# Substitutions in an antibody against a bacterial AraC-like DNA-binding protein

Target, an AraC-like DNA-binding protein (possibly one domain of it): MEWLKQLNTAVNYIEEHLTDTIDMEKMAQIAHCSVFHFQRMFSYLAEVPLSEYIRRRKMTRAAFDLQNGNEKVIDIALKYGYESPTAFNRAFQSVHGIAPSIAKQSGIILKAFPPICFQ

Starting antibody Fv, numbered sequentially along each chain: VH: EVQLVESGGGLVQPGRSLRLSCTASGFTSSAPWTSWVRQAPGKGLEWVAEINNEAGGIHTEYAESVKGRFTISRDDSKSIVYLQMNSLRTEDTALYYCTRLYFEDVDEPGYEPELPDVWGKGTTVTVSS VL: DIQMTQSPSSVSASVGDRVTITCRASQSISSIVNWYQQKPGKAPKLLIYATSKLHSGVPSRFSGSGSGTDFTLTISSLQPEDFASYFCQQLSFYSTTFGGGTKVEME

Predicted structure:
């Protein structure tokens, strides 16, 4: 019970920092474990590596920003911690299967990857 | 098809060194975790070491029985994970497996991703005077 | 270190029998225990992960349960291909360890 609360609190920290630098040592401190052991347990419980979960979460939020706002792609890339529009475009296409410019178009429906909560 | 092949095992005297290699082939873009697990003759499984390349970089962990003697490392450009084994002891005699945690993303509606498990066939290390 | 005590160390059984294998952790940790099957001369295969989830292609006669310190693997009706060794593996915030194993043999 206590370890599930610690795990979910660490996941909430991640969700609050998708537009910041996620400090892995801080996340691990919240969960009262090492970065290594947190990431390993996360992989089995979530059935996806922590890095891929974060990437999917960032790209889901980015898709929403593209479809519901007027932000430039470069500003969205910086918002989610990408060094360049090229790196952002690659991550976006890897997750969504289409370019960010296409995702803005009317009638485009993208898969959403919701926040995880462990039971 | 994802495949792991261990190599570098052999017969060595106590106090000597060996370097094991785990070579991966196939699609491995979502496989950040590699472990070494050993099995002494007629005995159970023992986790030895693990390396990842995750958010926040590369991390390693070792079983207490091998800390300070064994070093795990990775070369992602060659798709190889190494286990450098120094100061070998007779109790290190075992079949050494490498294993990876590999995730597949499937594009079909309603399909849930499953946690694949990939093991090599192992490489034998015998430490004997 | 967290010790995993697996019992029994061996069991003799017949096709159709219900077989239960237990792993006990030295302290209460997480509910994540993996179960592996190993046949002679072969690498282990994952059967159950995260305590109760069946790995892809594993028959539904296999089930896992448990929490705290006590975890079980159950084979509801033993088949000829199920004669093998079985290992639990705990995953916690502190460590990763295997149990000692259980050999399931034909009676």
């Amino acid at each position: 019970m206590e370890w599930l609360k610690q795990l979910n609190t660490a996941v909430n920290y991640i969700e609050e920092h998708l537009t910041d630098t996620i400090d892995m040592e801080k996340m691990a401190q919240i969960a009262h474990c090492s970065v290594f052991h947190f990431q390993r347990m996360f992989s089995y419980l979530a059935e996806v590596p922590l890095s891929e979960y974060i990437r999917r979460r960032k790209m889901t939020r980015a898709a929403f920003d593209l479809q519901n706002g007027n932000e430039k792609v470069i500003d969205i890339a910086l918002k989610y911690g990408y060094e360049s529009p090229t790196a952002f475009n690659r991550a976006f296409q890897s997750v969504h299967g289409i370019a960010p410019s296409i995702a803005k178009q009317s009638g485009i429906i993208l898969k959403a990857f919701p926040p995880i909560c462990f039971q | 098809e994802v495949q792991l092949v261990e190599s570098g095992g052999g017969l060595v005297q106590p106090g000597r060194s060996l370097r094991l290699s785990c070579t991966a082939s196939g699609f491995t873009s979502s496989a950040p975790w590699t472990s070494w697990v050993r099995q002494a003759p007629g005995k159970g499984l023992e986790w030895v070491a693990e390396i990842n390349n995750e958010a926040g970089g590369i991390h390693t962990e070792y079983a207490e029985s091998v800390k300070g003697r064994f070093t795990i490392s990775r070369d992602d450009s060659k798709s190889i994970v190494y286990l450098q084994m120094n100061s070998l002891r007779t109790e290190d005699t075992a079949l050494y497996y490498c294993t990876r945690l590999y995730f597949e993303d499937v594009d079909e509606p309603g399909y849930e991703p499953e946690l694949p498990d990939v093991w090599g066939k192992g490489t034998t290390v015998t430490v004997s005077s | 270190d967290i010790q995993m005590t697996q019992s029994p160390s061996s069991v003799s059984a017949s096709v159709g029998d219900r077989v239960t294998i237990t792993c006990r952790a030295s302290q209460s940790i997480s509910s994540i225990v993996n179960w592996y099957q190993q046949k002679p001369g072969k690498a282990p295969k994952l059967l159950i992960y995260a305590t109760s989830k069946l790995h892809s292609g594993v028959p539904s006669r296999f089930s896992g349960s448990g929490s705290g310190t006590d975890f079980t693997l159950t084979i509801s009706s033993l088949q000829p291909e199920d004669f093998a060794s079985y290992f639990c593996q705990q995953l916690s915030f502190y460590s990763t360890t295997f149990g000692g194993g259980t050999k399931v043999e034909m009676e």

None of these antibodies has been made or tested, so every structure and binding effect is a prediction.

## The light-chain loops

Q: What do light I32M and S92Y do together?

A: Computed binding goes down sharply. Light I32 rests against the nonpolar target residues M41 and L45, while light S92 only grazes target H37 and M41. A tyrosine may crowd that spot, but the mutant cannot be placed reliably, so neither substitution can be singled out.

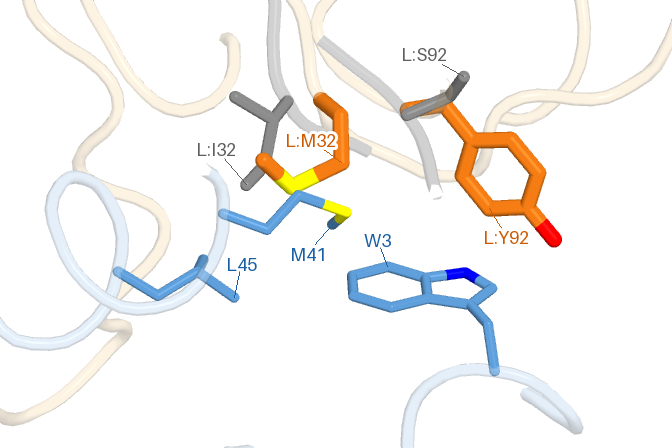
Light I32M and S92Y overlaid on the earlier pose, with old side chains gray, new ones orange, and target W3, M41 and L45 blue. Each close-up shows one of several predicted models, with close polar atoms joined by dashes; the text counts only contacts that most of the models share.

Q: How does a mutant with light L91D and Y94D fare?

A: It is predicted to bind more weakly, and the start remains the running best. Light L91 lies against target R40 and Y44, and the light Y94 backbone hydrogen-bonds to target H37. The new contacts are uncertain, though stripping water from two carboxylates could be costly.

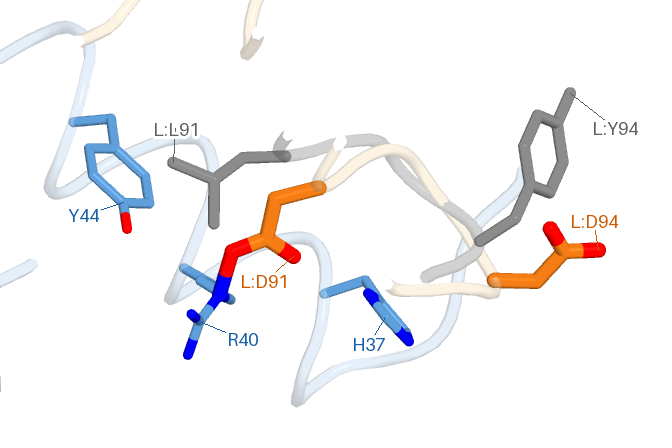
Light L91D and Y94D with target H37, R40 and Y44.

## Heavy CDR2 and CDR3

Q: What happens with heavy E54D and Y111T?

A: Computed binding goes up, making this mutant the running best. The shorter heavy D54 keeps the hydrogen bonds to the target L50 and S51 backbone and the S51 side chain, while its packing moves from target P49 to S51. Heavy A55 now reaches target L50, and the heavy D107 backbone bonds to target K111. Heavy position 111 has no lasting contact before or after, so a snugger CDR2 is a plausible, unproven cause.

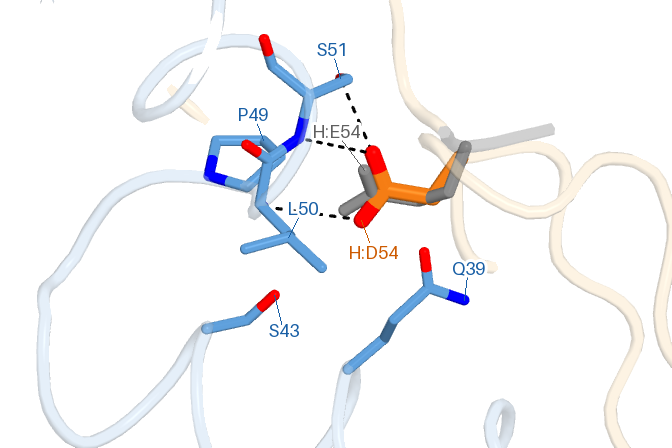
Heavy E54D with target Q39, P49, L50 and S51.

Q: What is the effect of heavy A55G and P113L with light Y94S?

A: Weaker binding is predicted. Without its methyl group, heavy position 55 keeps a backbone bond to target Q39 but leaves target M24, L50 and S51. Heavy L113 only brushes target E47, where the proline sat closely, and heavy D105 loses its salt bridge to target R56. Light S94 retains the backbone bond to target H37, which suggests the cost lies in the heavy chain.

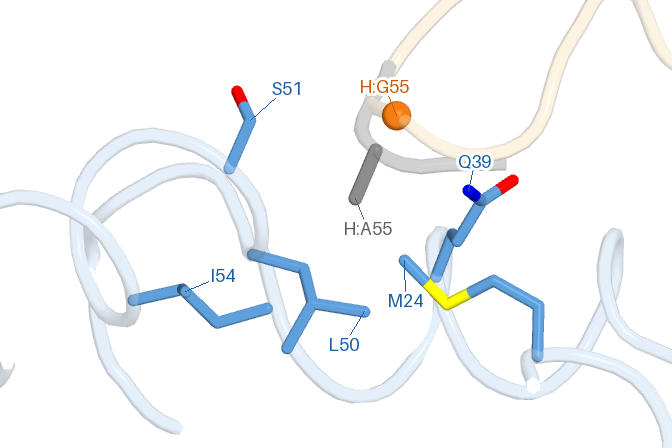
Heavy A55G with target M24, Q39, L50 and S51.

Q: What about heavy V106I, D107T and P113L?

A: Computed binding drops steeply. In the running best, heavy V106 skims target R56, heavy D107 bonds through its backbone to target K111, and heavy P113 meets target E47. No dependable pose emerges for the mutant. Losing a rigid proline while adding a branched threonine may reshape CDR3.

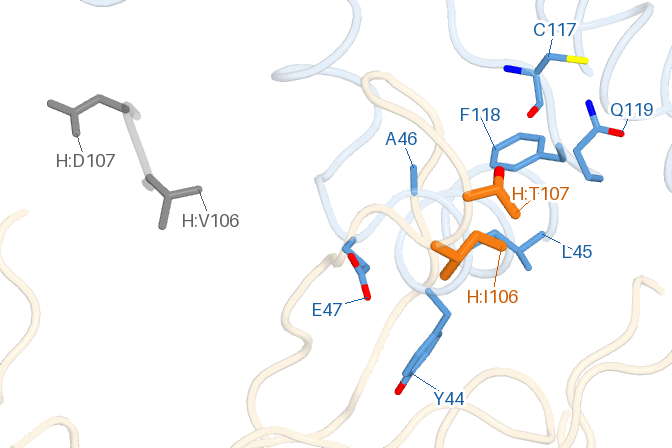
Heavy V106I and D107T overlaid on the earlier pose, with target Y44, E47 and F118.

## Around the target helix bearing Q39, R40 and Y44

Q: Where do heavy D54E and A55L with light L91R lead?

A: This mutant is predicted to bind much more weakly, and its placement is unresolved. Heavy D54 and A55 ordinarily fit against target Q39, L50 and S51, and both grow larger. Arginine at light position 91 would put a positive charge where leucine touches target R40, so repulsion may contribute.

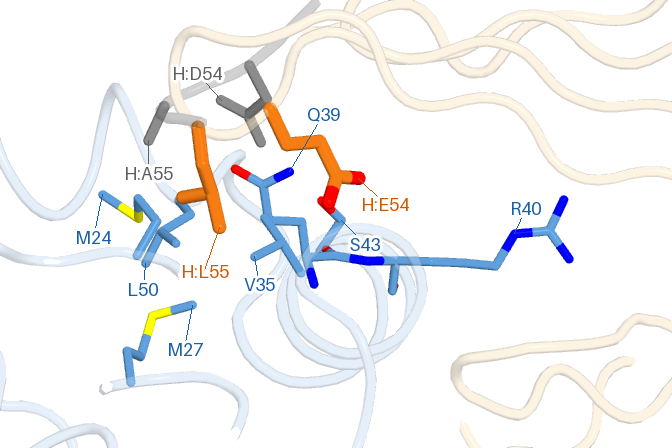
Heavy D54E and A55L overlaid on the earlier pose, with target M24, Q39 and L50.

Q: How does binding respond to heavy W33T and F103S with light Y49W?

A: Computed binding goes far down. Heavy W33 covers target Q39 and R40, and heavy F103 spans target S43, E47, V48 and P49; their small replacements hold no stable contact. Light W49 still touches target Y44 but loses the tyrosine's packing and hydrogen bond with target E47. The missing aromatic surface probably matters, though all three substitutions may share the cost.

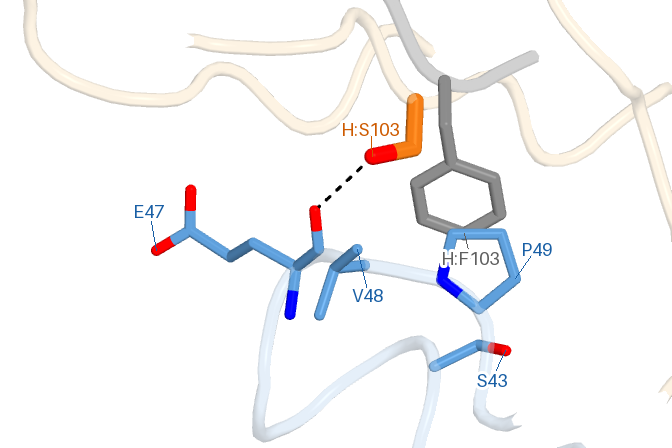
Heavy F103S with target S43, E47, V48 and P49.

Q: What comes of heavy A55L and P109S with light Y94S?

A: Computed binding stays about level, and the running best is kept. Heavy L55 meets the same target residues as alanine. Heavy S109 lets go of target K111, and light S94 only grazes target H37, while heavy W33 gains target Y44. Either the lost contacts matter little or the effects offset one another.

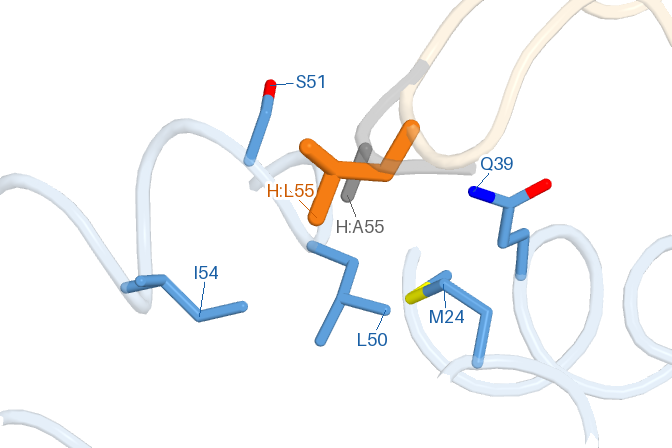
Heavy A55L with target M24, Q39, L50 and S51.

Q: And heavy N52R with light I32Y and F93L?

A: Much weaker binding is predicted, with no trustworthy pose. In the running best, heavy N52 touches target F36, while light I32 and F93 share a largely hydrophobic target patch that includes W3, L7, M41 and L45. Arginine and tyrosine may be too bulky for their sites, and leucine may cover less than the phenyl ring.

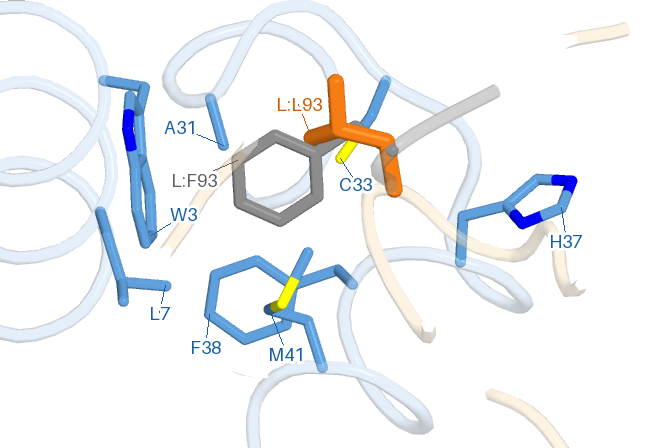
Light F93L overlaid on the earlier pose, with target W3, L7, C33 and M41.

## Light CDR3 and heavy CDR2

Q: What do light L91S and Y94S do?

A: Computed binding goes down. The antibody shifts, and the serines keep neither the packing against target R40 and Y44 nor the bond to target H37. Since light Y94S also appears in a mutant with level binding, loss of the leucine's nonpolar bulk is the likelier cause.

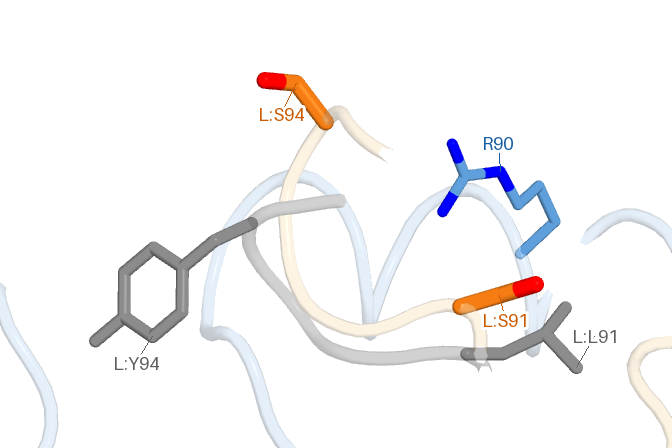
Light L91S and Y94S with target R90, the earlier antibody overlaid on the new pose.

Q: How do heavy D54E and A55L fare as a pair?

A: The mutant is predicted to bind more weakly. Local contacts do not explain this: heavy E54 keeps its hydrogen bonds and adds one to target Q39, and heavy L55 adds target I54. Farther off, heavy D107 loses its bond to target K111. The same pair falls further with light L91R, which points to a cost from that arginine.

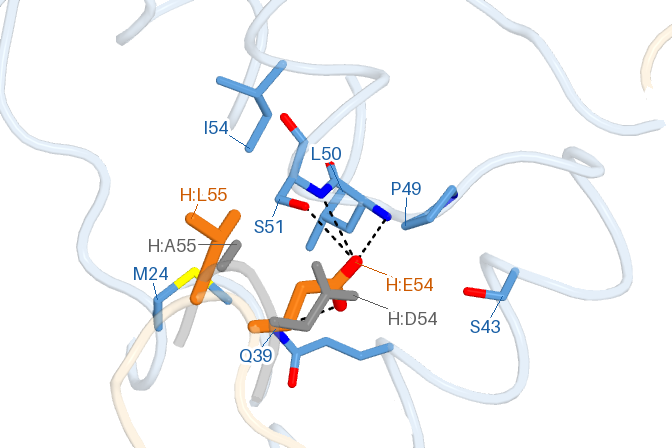
Heavy D54E and A55L with target M24, Q39, S51 and I54.

Q: What if heavy D107T accompanies light L91D?

A: Computed binding declines. Light D91 forms a salt bridge with target R40 but gives up target Y44, and heavy T107 loses the backbone bond to target K111. Light F93 also slips off target L7. The new charge pair apparently cannot repay these losses.

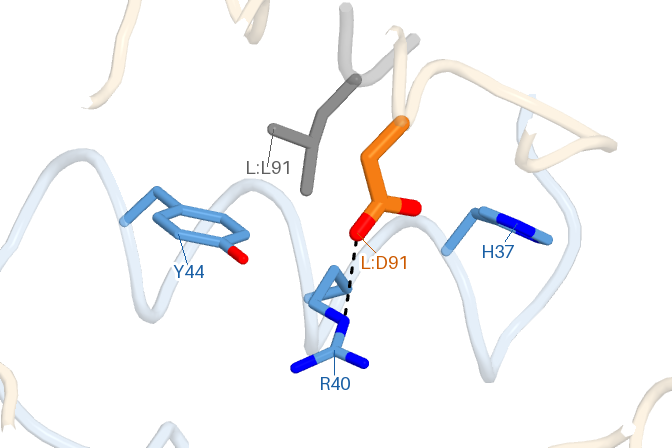
Light L91D with target H37, R40 and Y44.

Q: What follows from light Y94I and S95F?

A: The antibody is predicted to bind far more weakly. Before substitution, light Y94 bonds to target H37 through its backbone, and light S95 just reaches that histidine. The new arrangement is uncertain, but a branched residue beside a large ring could distort the loop.

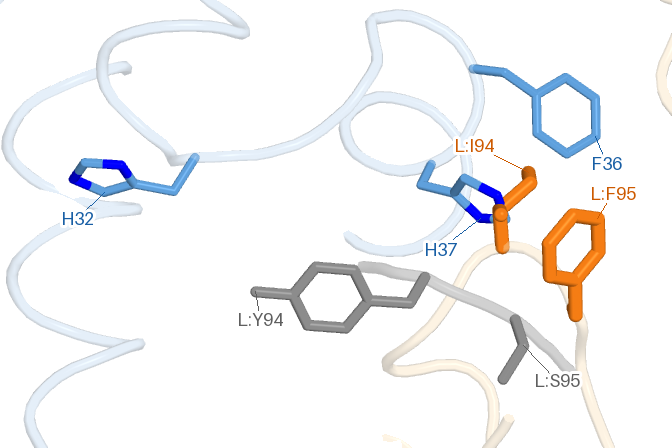
Light Y94I and S95F overlaid on the earlier pose, with target H32, F36 and H37.

## Both chains around target Y44

Q: What do heavy A31T and F103W with light L91I bring?

A: Tighter binding is predicted, and this mutant becomes the running best. Heavy W103 keeps the phenylalanine's contacts, adds target Y44, and hydrogen-bonds to the target S43 backbone, as an indole can and a phenyl ring cannot. Light I91 preserves the packing against target R40 and Y44, while heavy position 31 has no lasting contact either way. The tryptophan is the likeliest contributor, though no mutant isolates it. The heavy D105 and D107 links to target R56 and K111 disappear, so neither seems essential.

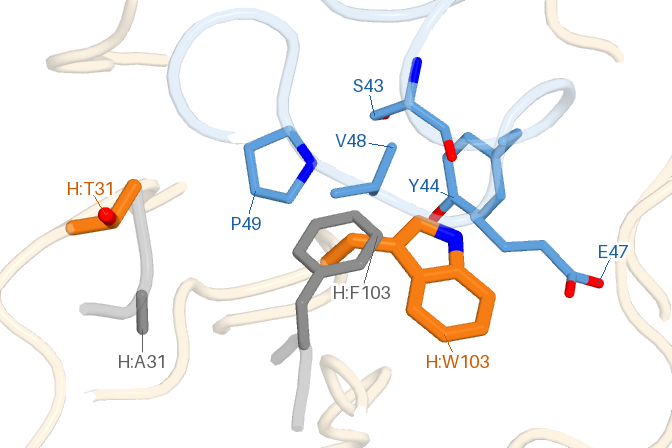
Heavy F103W and A31T with target S43, Y44, E47, V48 and P49.

## The whole interface

The best design overall carries heavy A31T, E54D, F103W and Y111T with light L91I. It is predicted to bind much more tightly than the start, and its modelled interface is moderately confident.

Final antibody: VH: EVQLVESGGGLVQPGRSLRLSCTASGFTSSTPWTSWVRQAPGKGLEWVAEINNDAGGIHTEYAESVKGRFTISRDDSKSIVYLQMNSLRTEDTALYYCTRLYWEDVDEPGTEPELPDVWGKGTTVTVSS VL: DIQMTQSPSSVSASVGDRVTITCRASQSISSIVNWYQQKPGKAPKLLIYATSKLHSGVPSRFSGSGSGTDFTLTISSLQPEDFASYFCQQISFYSTTFGGGTKVEME

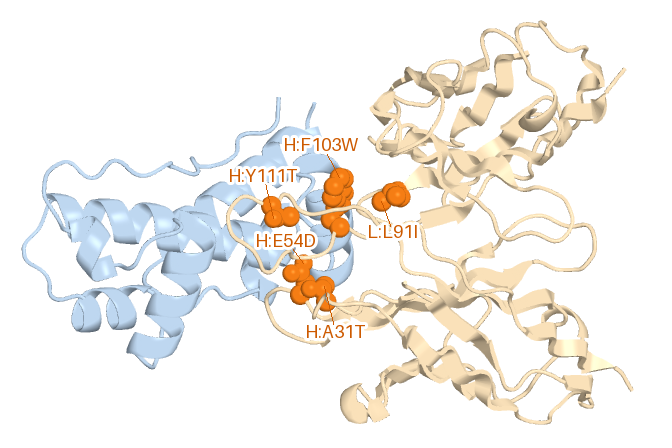
The final complex, with the target pale blue, the antibody pale orange, and side chains that differ from the start as orange spheres.

The predictions favor aromatic and nonpolar cover along the target from F36 to P49, although the substitutions come in groups and each position's role is inferred. That means tryptophans at heavy 33 and 103, and leucine or isoleucine at light 91 against target R40 and Y44. Light I32 and F93 cover the hydrophobic patch around target M41.

Among polar contacts, they favor a short aspartate at heavy 54 to accept hydrogen bonds from target L50 and S51, with at least a methyl group beside it at heavy 55. Light Y49 and K53 supply a hydroxyl and a positive charge for target E47.

They disfavor combinations that shrink the heavy-chain aromatics, put a charge or serine at light 91, add large rings at light 32, 92 or 95, or swap heavy P113 for leucine.